# Fitting a minibinder to a VapC toxin

How does a small helical protein grip a surface that mixes greasy side chains with acidic ones? It must cover the nonpolar parts without stranding a charge or a backbone oxygen away from water. The target here is a bacterial VapC family toxin from a type II toxin-antitoxin system.

Target sequence: MAVYVADTHALVWYLAGSPLLGEAARRAFDEAVSGESRVIVAVISLAELVMMVEKGRSEVEIAAVMATLRAAPGFEIRPLTPEVALSIQSLIALRDIHDRLIVAEAIANNATLVTRDQSITSSGLVPIIW

Starting binder, 91 residues: DDDDDDDDSERRRRGKKEMMKFQMRIAKEFIKRAKRNGNEEAVQRLKDLLKALKKAEKDFNEKEARKAIQRAIDLFFELRRNGDFFRRRRR

Predicted complex (target, then binder):
Amino acid sequence: MAVYVADTHALVWYLAGSPLLGEAARRAFDEAVSGESRVIVAVISLAELVMMVEKGRSEVEIAAVMATLRAAPGFEIRPLTPEVALSIQSLIALRDIHDRLIVAEAIANNATLVTRDQSITSSGLVPIIW
Amino acid sequence: DDDDDDDDSERRRRGKKEMMKFQMRIAKEFIKRAKRNGNEEAVQRLKDLLKALKKAEKDFNEKEARKAIQRAIDLFFELRRNGDFFRRRRR
């Protein structure tokens, strides 16, 4: 079973049905909805989503999204553990704390990260799909 | 409530329409799973939900949209709790 971590923009575009989401990313999320893959949503991505909605950058209905994702068997909302948090000290190639935390979650779970972020992609730290 | 603030009302409308479109995509995936497991009752309930979501999204009314969104959440949660719905049955 494939394991993925979603970055925040990938999740937002999936929720919106946006054509900006990469084709492999969309398949990974669809598989998670049907329980054929696992997509980890780190709580840092949820906090970012809240901020994006507050700033008018997303129209996501947060409460309904959370309720709907919790019903999908392949989606897992993952709290931040002290172990993952401290592991970011080795990720010096990434300057953004949000990028470090999402990458750290992917490393901790031997997961492929769903992103098109160039900083993360060029770092070579984890497998990427889009 | 409909005319309190044009920008906020339009944002809420778009948000609810997008939510219902998302829930329709979820329901379609759930139908595939229910069919694989031979759960005909779940298939029918999800098809009925799809119809309700499509109508509420197309003929948008905030009260009906809110009801349809909640109806989808309630059904998805119920089906999730019944675990076997999403697993291949053991032989």
């Amino acid at each position: 079973m494939a394991v993925y971590v979603a970055d925040t923009h990938a999740l937002v575009w999936y929720l919106a049905g946006s054509p900006l989401l990469g084709e492999a990313a969309r398949r990974a999320f669809d598989e998670a909805v049907s329980g054929e893959s696992r997509v980890i949503v780190a709580v840092i991505s949820l906090a970012e989503l809240v901020m994006m909605v507050e700033k008018g950058r997303s129209e996501v209905e947060i409460a309904a999204v959370m309720a709907t994702l919790r019903a999908a068997p392949g989606f897992e909302i993952r709290p931040l553990t002290p172990e993952v948090a401290l592991s970011i000290q080795s990720l010096i190639a990434l300057r953004d704390i949000h990028d470090r935390l999402i990458v750290a979650e992917a490393i901790a779970n031997n997961a492929t990260l769903v992103t098109r972020d160039q900083s993360i992609t060029s770092s070579g730290l984890v497998p990427i799909i889009w | 409530d409909d005319d309190d603030d044009d920008d906020d009302s339009e944002r809420r409308r778009r948000g609810k329409k997008e939510m219902m479109k998302f829930q329709m995509r979820i329901a379609k995936e759930f139908i595939k799973r229910a069919k694989r497991n031979g759960n005909e009752e779940a298939v029918q309930r999800l098809k009925d939900l799809l119809k309700a979501l499509k109508k509420a999204e197309k003929d948008f009314n905030e009260k009906e949209a809110r009801k349809a969104i909640q109806r989808a959440i309630d059904l998805f949660f119920e089906l999730r709790r019944n675990g076997d719905f999403f697993r291949r049955r053991r032989r």

All structures and binding outcomes here are predictions from computed models, not measurements.

The binder initially lays helices 1 and 3 across a patch that includes the target's Tyr14, Leu15, Val33, Thr68 and Pro73, with the acidic Asp30, Glu36, Glu59 and Glu61 around it. Each step mutates the working design, meaning the strongest predicted binder up to that point.

## The acidic edge and nonpolar patch

Step 1. Is R11N+G15N bad news for binding?

Result: Yes, predicted binding suffers. Binder Arg11 and Gly15, early in helix 1, only graze the target around Glu59, and the variant cannot be placed reliably. Losing a positive charge near an acidic loop may matter, but such faint contacts explain little.

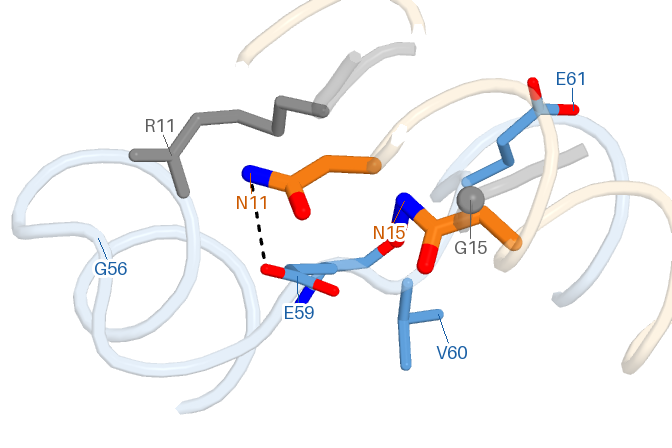
R11N+G15N near target Gly56, Glu59 and Glu61, with old side chains gray, new ones orange and target residues blue. Throughout, dashed lines are the polar contacts of just the one model drawn; the description keeps to bonds found in a majority of the models.

Step 2. How would binding shift with R33L+I73V+R80M?

Result: It would likely weaken greatly. Binder Arg33 in helix 1 hydrogen-bonds to the target's Ser34 backbone. In helix 3, Ile73 meets target Ala64 and Ala67, while Arg80 lies against target Ala71 and Pro73. No dependable pose remains, perhaps because nonpolar replacements cannot offer the arginines' hydrogen bonds.

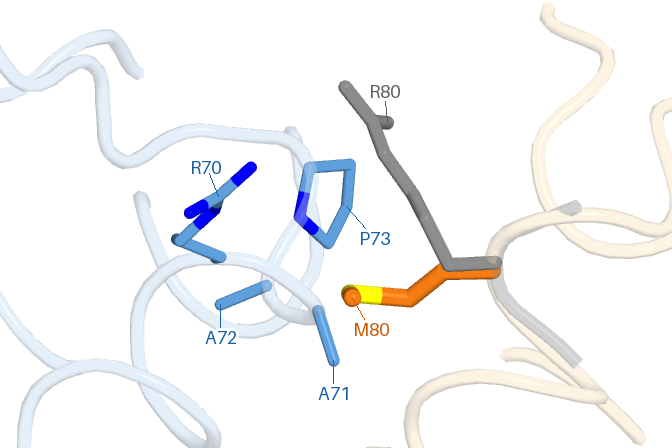
R80M, overlaid on the earlier pose, beside target Arg70, Ala71, Ala72 and Pro73.

Step 3. Does M19E+F22L do anything to binding?

Result: Yes, it sharply weakens predicted binding and leaves the pose uncertain. In helix 1, binder Met19 covers target Glu61, Ala64, Val65 and Thr68, and Phe22 covers target Tyr14, Leu15 and Thr68. The new glutamate is the likelier culprit, putting negative charge on a mostly nonpolar spot beside another acid.

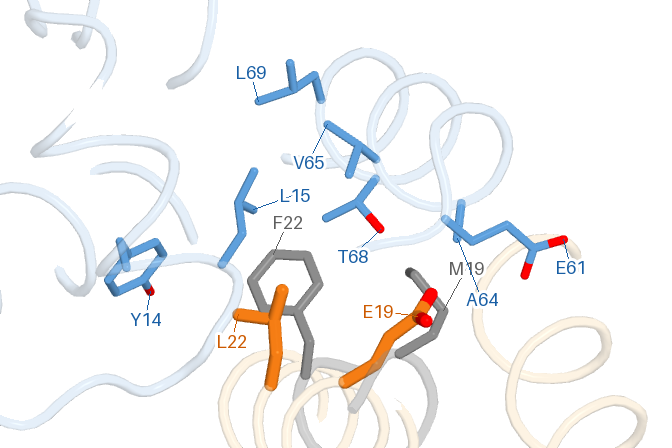
M19E+F22L among target Tyr14, Leu15, Glu61, Val65 and Thr68.

Step 4. Would F30M+R80K count as affinity-maturing?

Result: Yes, predicted affinity rises, and this becomes the working design. Binder Lys80 hydrogen-bonds to the backbone of target Arg70 and Ala72, where arginine only made close contact. Its amine plausibly suits the carbonyls exposed where a target helix ends. In helix 1, Met30 keeps phenylalanine's contact with target Pro73 but loses Val33. Neither mutation can be credited alone.

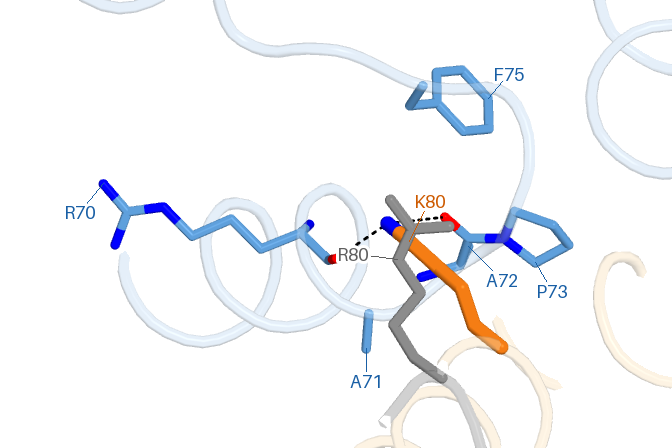
R80K beside target Arg70, Ala71, Ala72 and Pro73.

## The middle of helix 1 and its neighbors

Step 5. Claim: R25K+F76Y binds better than the working design. Agree or disagree?

Result: Disagree; it is predicted to bind far worse, with no trustworthy pose. Binder Arg25 hydrogen-bonds to the backbone of target Tyr14 and Leu15, a bridge that shorter lysine may not manage. Binder Phe76 in helix 3 rests on target Thr68 and Ala71, where tyrosine could bury an unpaired hydroxyl.

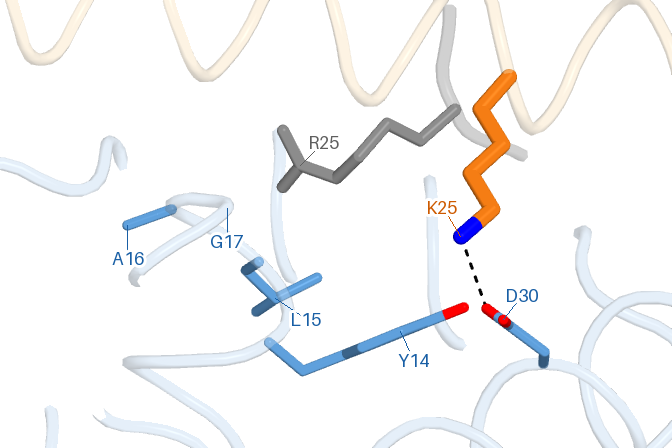
R25K near target Tyr14, Leu15 and Asp30.

Step 6. Is F22L+I26F+E29I going to bind worse?

Result: No, the prediction is better, and all three carry forward. Binder Ile26 touches only target Val33, whereas Phe26 reaches Tyr14, Val33, Thr68 and Ala72. Binder Leu22 retains just target Leu15, so the aromatic bulk effectively moves one helical turn. Binder Ile29 keeps contact with target Asp30 and Val33 while removing an acid that faced Asp30. Fuller packing and less repulsion probably both help, and F22L's presence here strengthens the case against M19E.

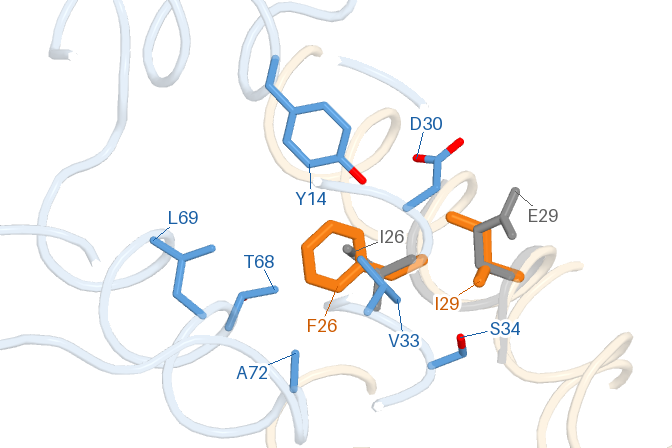
I26F+E29I against target Tyr14, Asp30, Val33, Thr68 and Ala72.

Step 7. Does F26Y+F77Y+F86L spell trouble for binding?

Result: Yes, predicted binding suffers badly. Binder Tyr26 loses target Tyr14. In helix 3, Phe77 touches target Arg70 and Ala71, but Tyr77 only brushes Ala71. Leu86, in a binder loop, largely gives up phenylalanine's contact with target Pro73. Added hydroxyls and a lost ring may together loosen the fit.

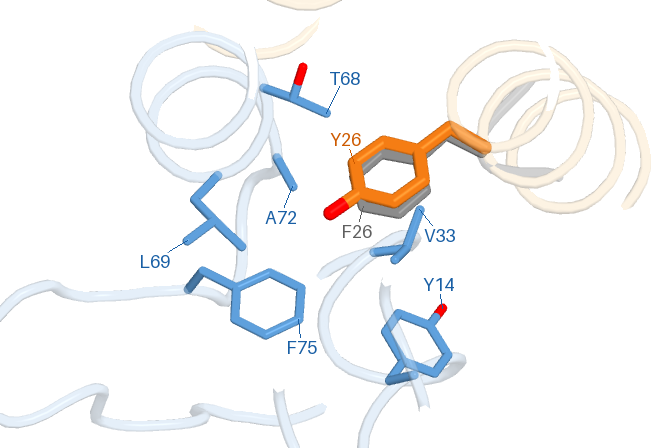
F26Y among target Tyr14, Val33, Thr68 and Ala72.

Step 8. What would happen to binding with R12Y+G15Y+F26V?

Result: It would probably fall steeply, and the model finds no convincing pose. Valine looks too small to span the four target residues that binder Phe26 reaches. Binder Arg12 and Gly15 only skim the target near Glu61, where two bulky tyrosines could also intrude.

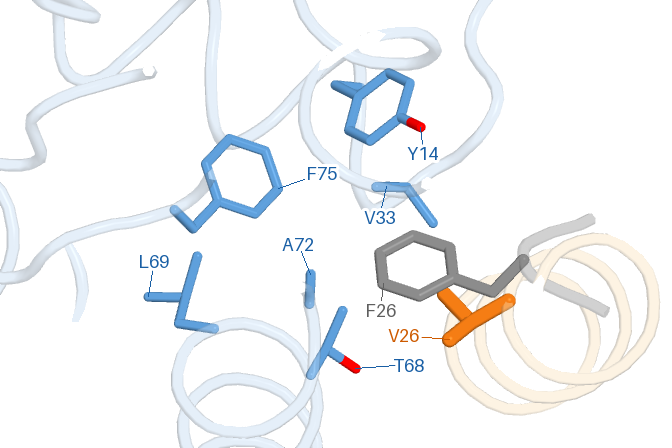
F26V among target Tyr14, Val33, Thr68 and Ala72.

## The polar rim and adjoining contacts

Step 9. Does R14K+K16E+R33H affect binding at all?

Result: Yes, predicted binding weakens. In helix 1, binder Lys14 still touches target Glu59 but lacks arginine's salt bridge. Reversing the charge of binder Lys16 removes its bridge to target Glu61. Binder His33 touches target Ser34 without arginine's backbone hydrogen bond. Any of these polar losses could contribute.

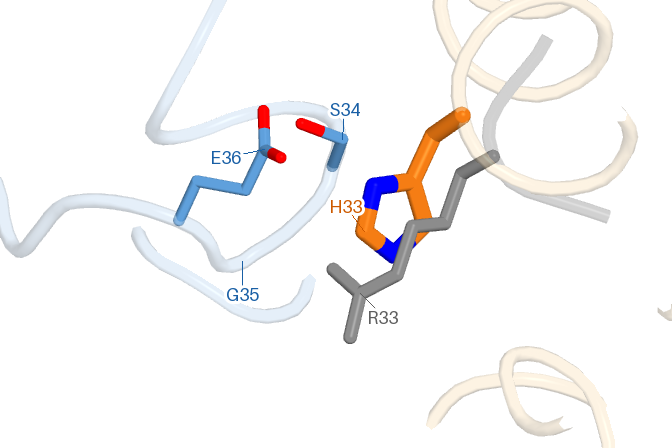
R33H beside target Ser34, Gly35 and Glu36.

Step 10. Would R33K+I73M+F77V mature affinity?

Result: No, predicted affinity erodes. Binder Lys33 trades the target Ser34 backbone bond for a salt bridge to target Glu36. Binder Met73 preserves isoleucine's contacts with target Ala64 and Ala67, while Val77 loses target Arg70 and scarcely reaches Ala71. The missing backbone bond is one suspect, suggesting that charge alone may not replace arginine.

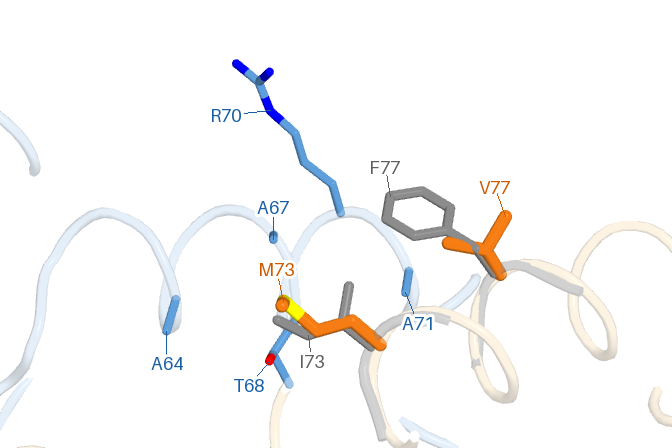
I73M+F77V facing target Ala64, Ala67, Arg70 and Ala71.

Step 11. Claim: R25Y+F26M outbinds the working design. Agree or disagree?

Result: Disagree; predicted binding is worse. Binder Tyr25 touches target Tyr14 and hydrogen-bonds to target Asp30, but abandons arginine's backbone bonds. Binder Met26 keeps target Val33 and Thr68 while losing Tyr14 and Ala72. The new contacts apparently fail to repay those losses.

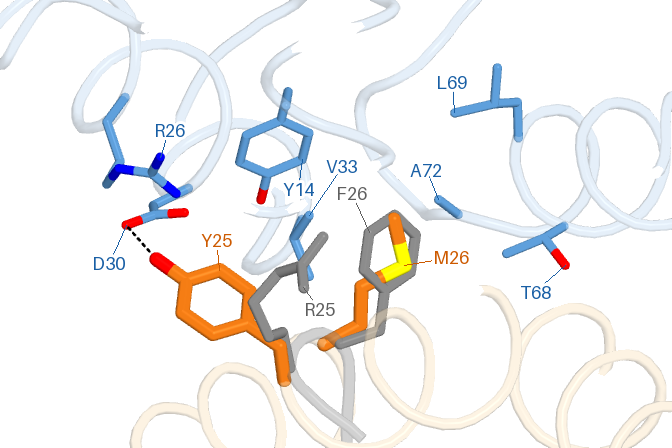
R25Y+F26M near target Tyr14, Asp30, Val33 and Thr68.

Step 12. Will G15E+R36Q+F77Y bind worse?

Result: Yes, far worse in the prediction, with no reliable placement. Binder Glu15 adds an acid near target Glu59 and Glu61, and neutral Gln36 in helix 1 cannot keep arginine's salt bridge to target Glu36. Binder Tyr77 adds a hydroxyl near target Arg70 and Ala71. Repulsion is a plausible cause, though it is not isolated.

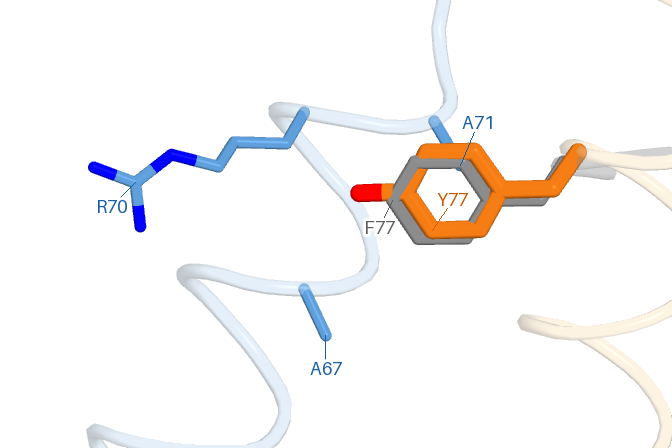
F77Y, overlaid on the earlier pose, near target Ala67, Arg70 and Ala71.

Step 13. Is R33F+K80L bad news for binding?

Result: Yes, predicted binding drops sharply and the pose becomes uncertain. Binder Arg33 and Lys80 hydrogen-bond to the backbone of target Ser34 and Arg70, respectively, which neither new side chain can do. As in step 2, these positions seem to need polar tips.

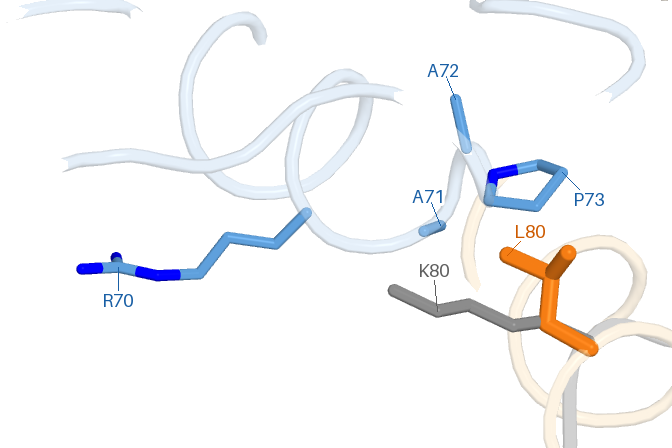
K80L, overlaid on the earlier pose, beside target Arg70, Ala71, Ala72 and Pro73.

## The flanks of the interface

Step 14. How would binding shift with E18I+M19A+F77A?

Result: It would probably strengthen, and the variant becomes the working design. In helix 1, binder Glu18 hardly meets target Ala16 and Glu59, whereas Ile18 rests against Glu59 without a like charge. Binder Ala19 and Ala77 surrender most of their predecessors' contacts, yet Leu22 gains target Val65 and Thr68, and Gln23 nestles against Thr68. Less repulsion and less bulk may let helix 1 settle. Alanine's acceptability at 77 also suggests that lost contact there does not by itself explain steps 7 and 10.

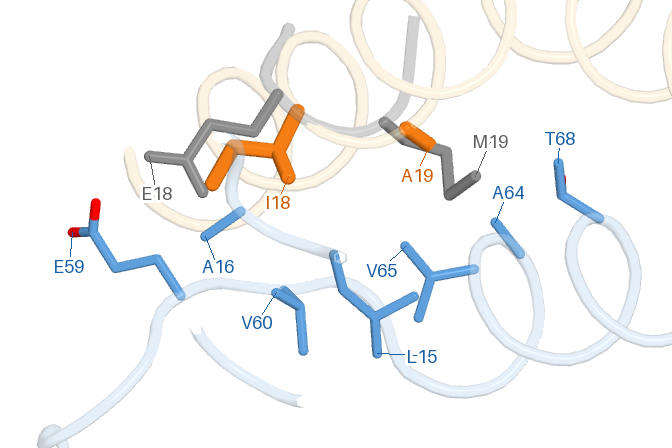
E18I+M19A near target Ala16, Glu59, Ala64, Val65 and Thr68.

Step 15. Does R36K+I69V make any difference to binding?

Result: Not really, the prediction is about level, and the working design stays. Binder Lys36 loses arginine's salt bridge to target Glu36, so that bridge appears dispensable here. In helix 3, binder Val69 just grazes target Ala64, as isoleucine does.

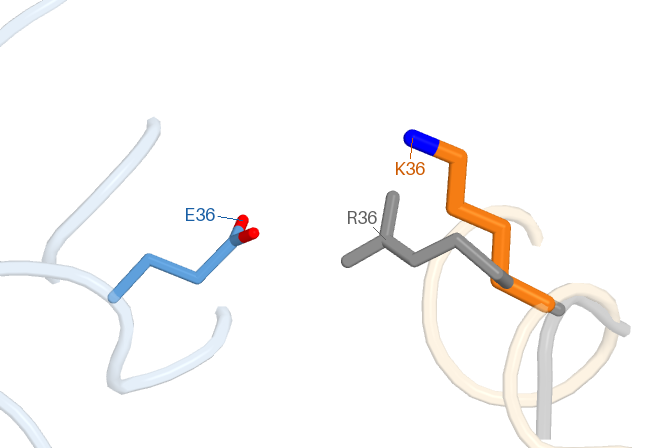
R36K beside target Glu36.

Step 16. Would A68V+R88K be considered affinity-maturing?

Result: No, predicted affinity stays roughly flat, and neither mutation is kept. Binder positions 68, in helix 3, and 88, in a loop, make no lasting target contact before or after, which probably explains the indifference.

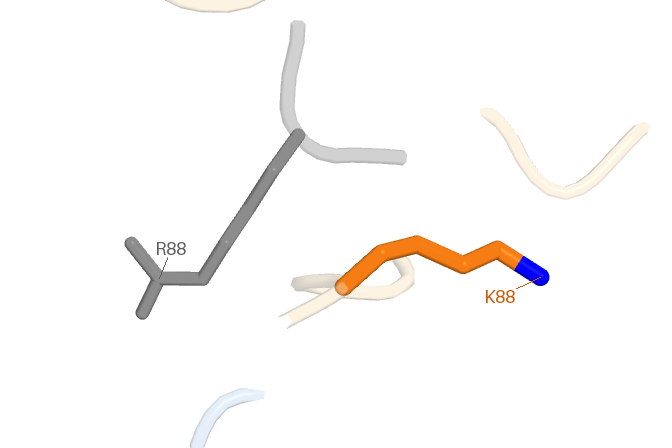
R88K, with the old binder overlaid on the new pose and no target residue near enough to draw.

## What this target wants

The best design comes from step 14 and carries E18I+M19A+F22L+I26F+E29I+F30M+F77A+R80K. It is predicted to bind far better than the start, with a confidently modelled interface.

Final sequence: DDDDDDDDSERRRRGKKIAMKLQMRFAKIMIKRAKRNGNEEAVQRLKDLLKALKKAEKDFNEKEARKAIQRAIDLFAELKRNGDFFRRRRR

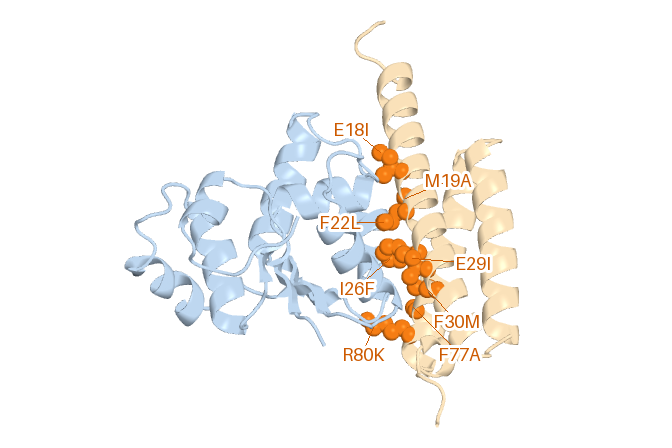
The final complex, with the target pale blue, the binder pale orange and side chains that differ from the start as orange spheres.

The predictions favor a nonpolar center built around binder Phe26, which spans target Tyr14, Val33, Thr68, Leu69 and Ala72. Binder Leu22, Ile29, Met30, Ile73, Phe76 and Phe86 extend that cover, while alanine suffices at 19 and 77. Every variant that replaces Phe26 fares worse, though always alongside other mutations.

Around this center, they favor hydrogen-bond donors. Binder Arg25, Arg33 and Lys80 reach the backbone of target Tyr14, Ser34 and Arg70, respectively, and binder Gln23 bonds to target Thr68. Binder Arg14 and Lys16 pair with target Glu59 and Glu61, whereas the salt bridge from binder Arg36 seems optional.

Since mutations come in groups, the cautions are inferences. The predictions argue against acids at binder positions 15, 16, 18, 19 and 29, tyrosine at 26, 76 and 77, and nonpolar side chains at 33 and 80.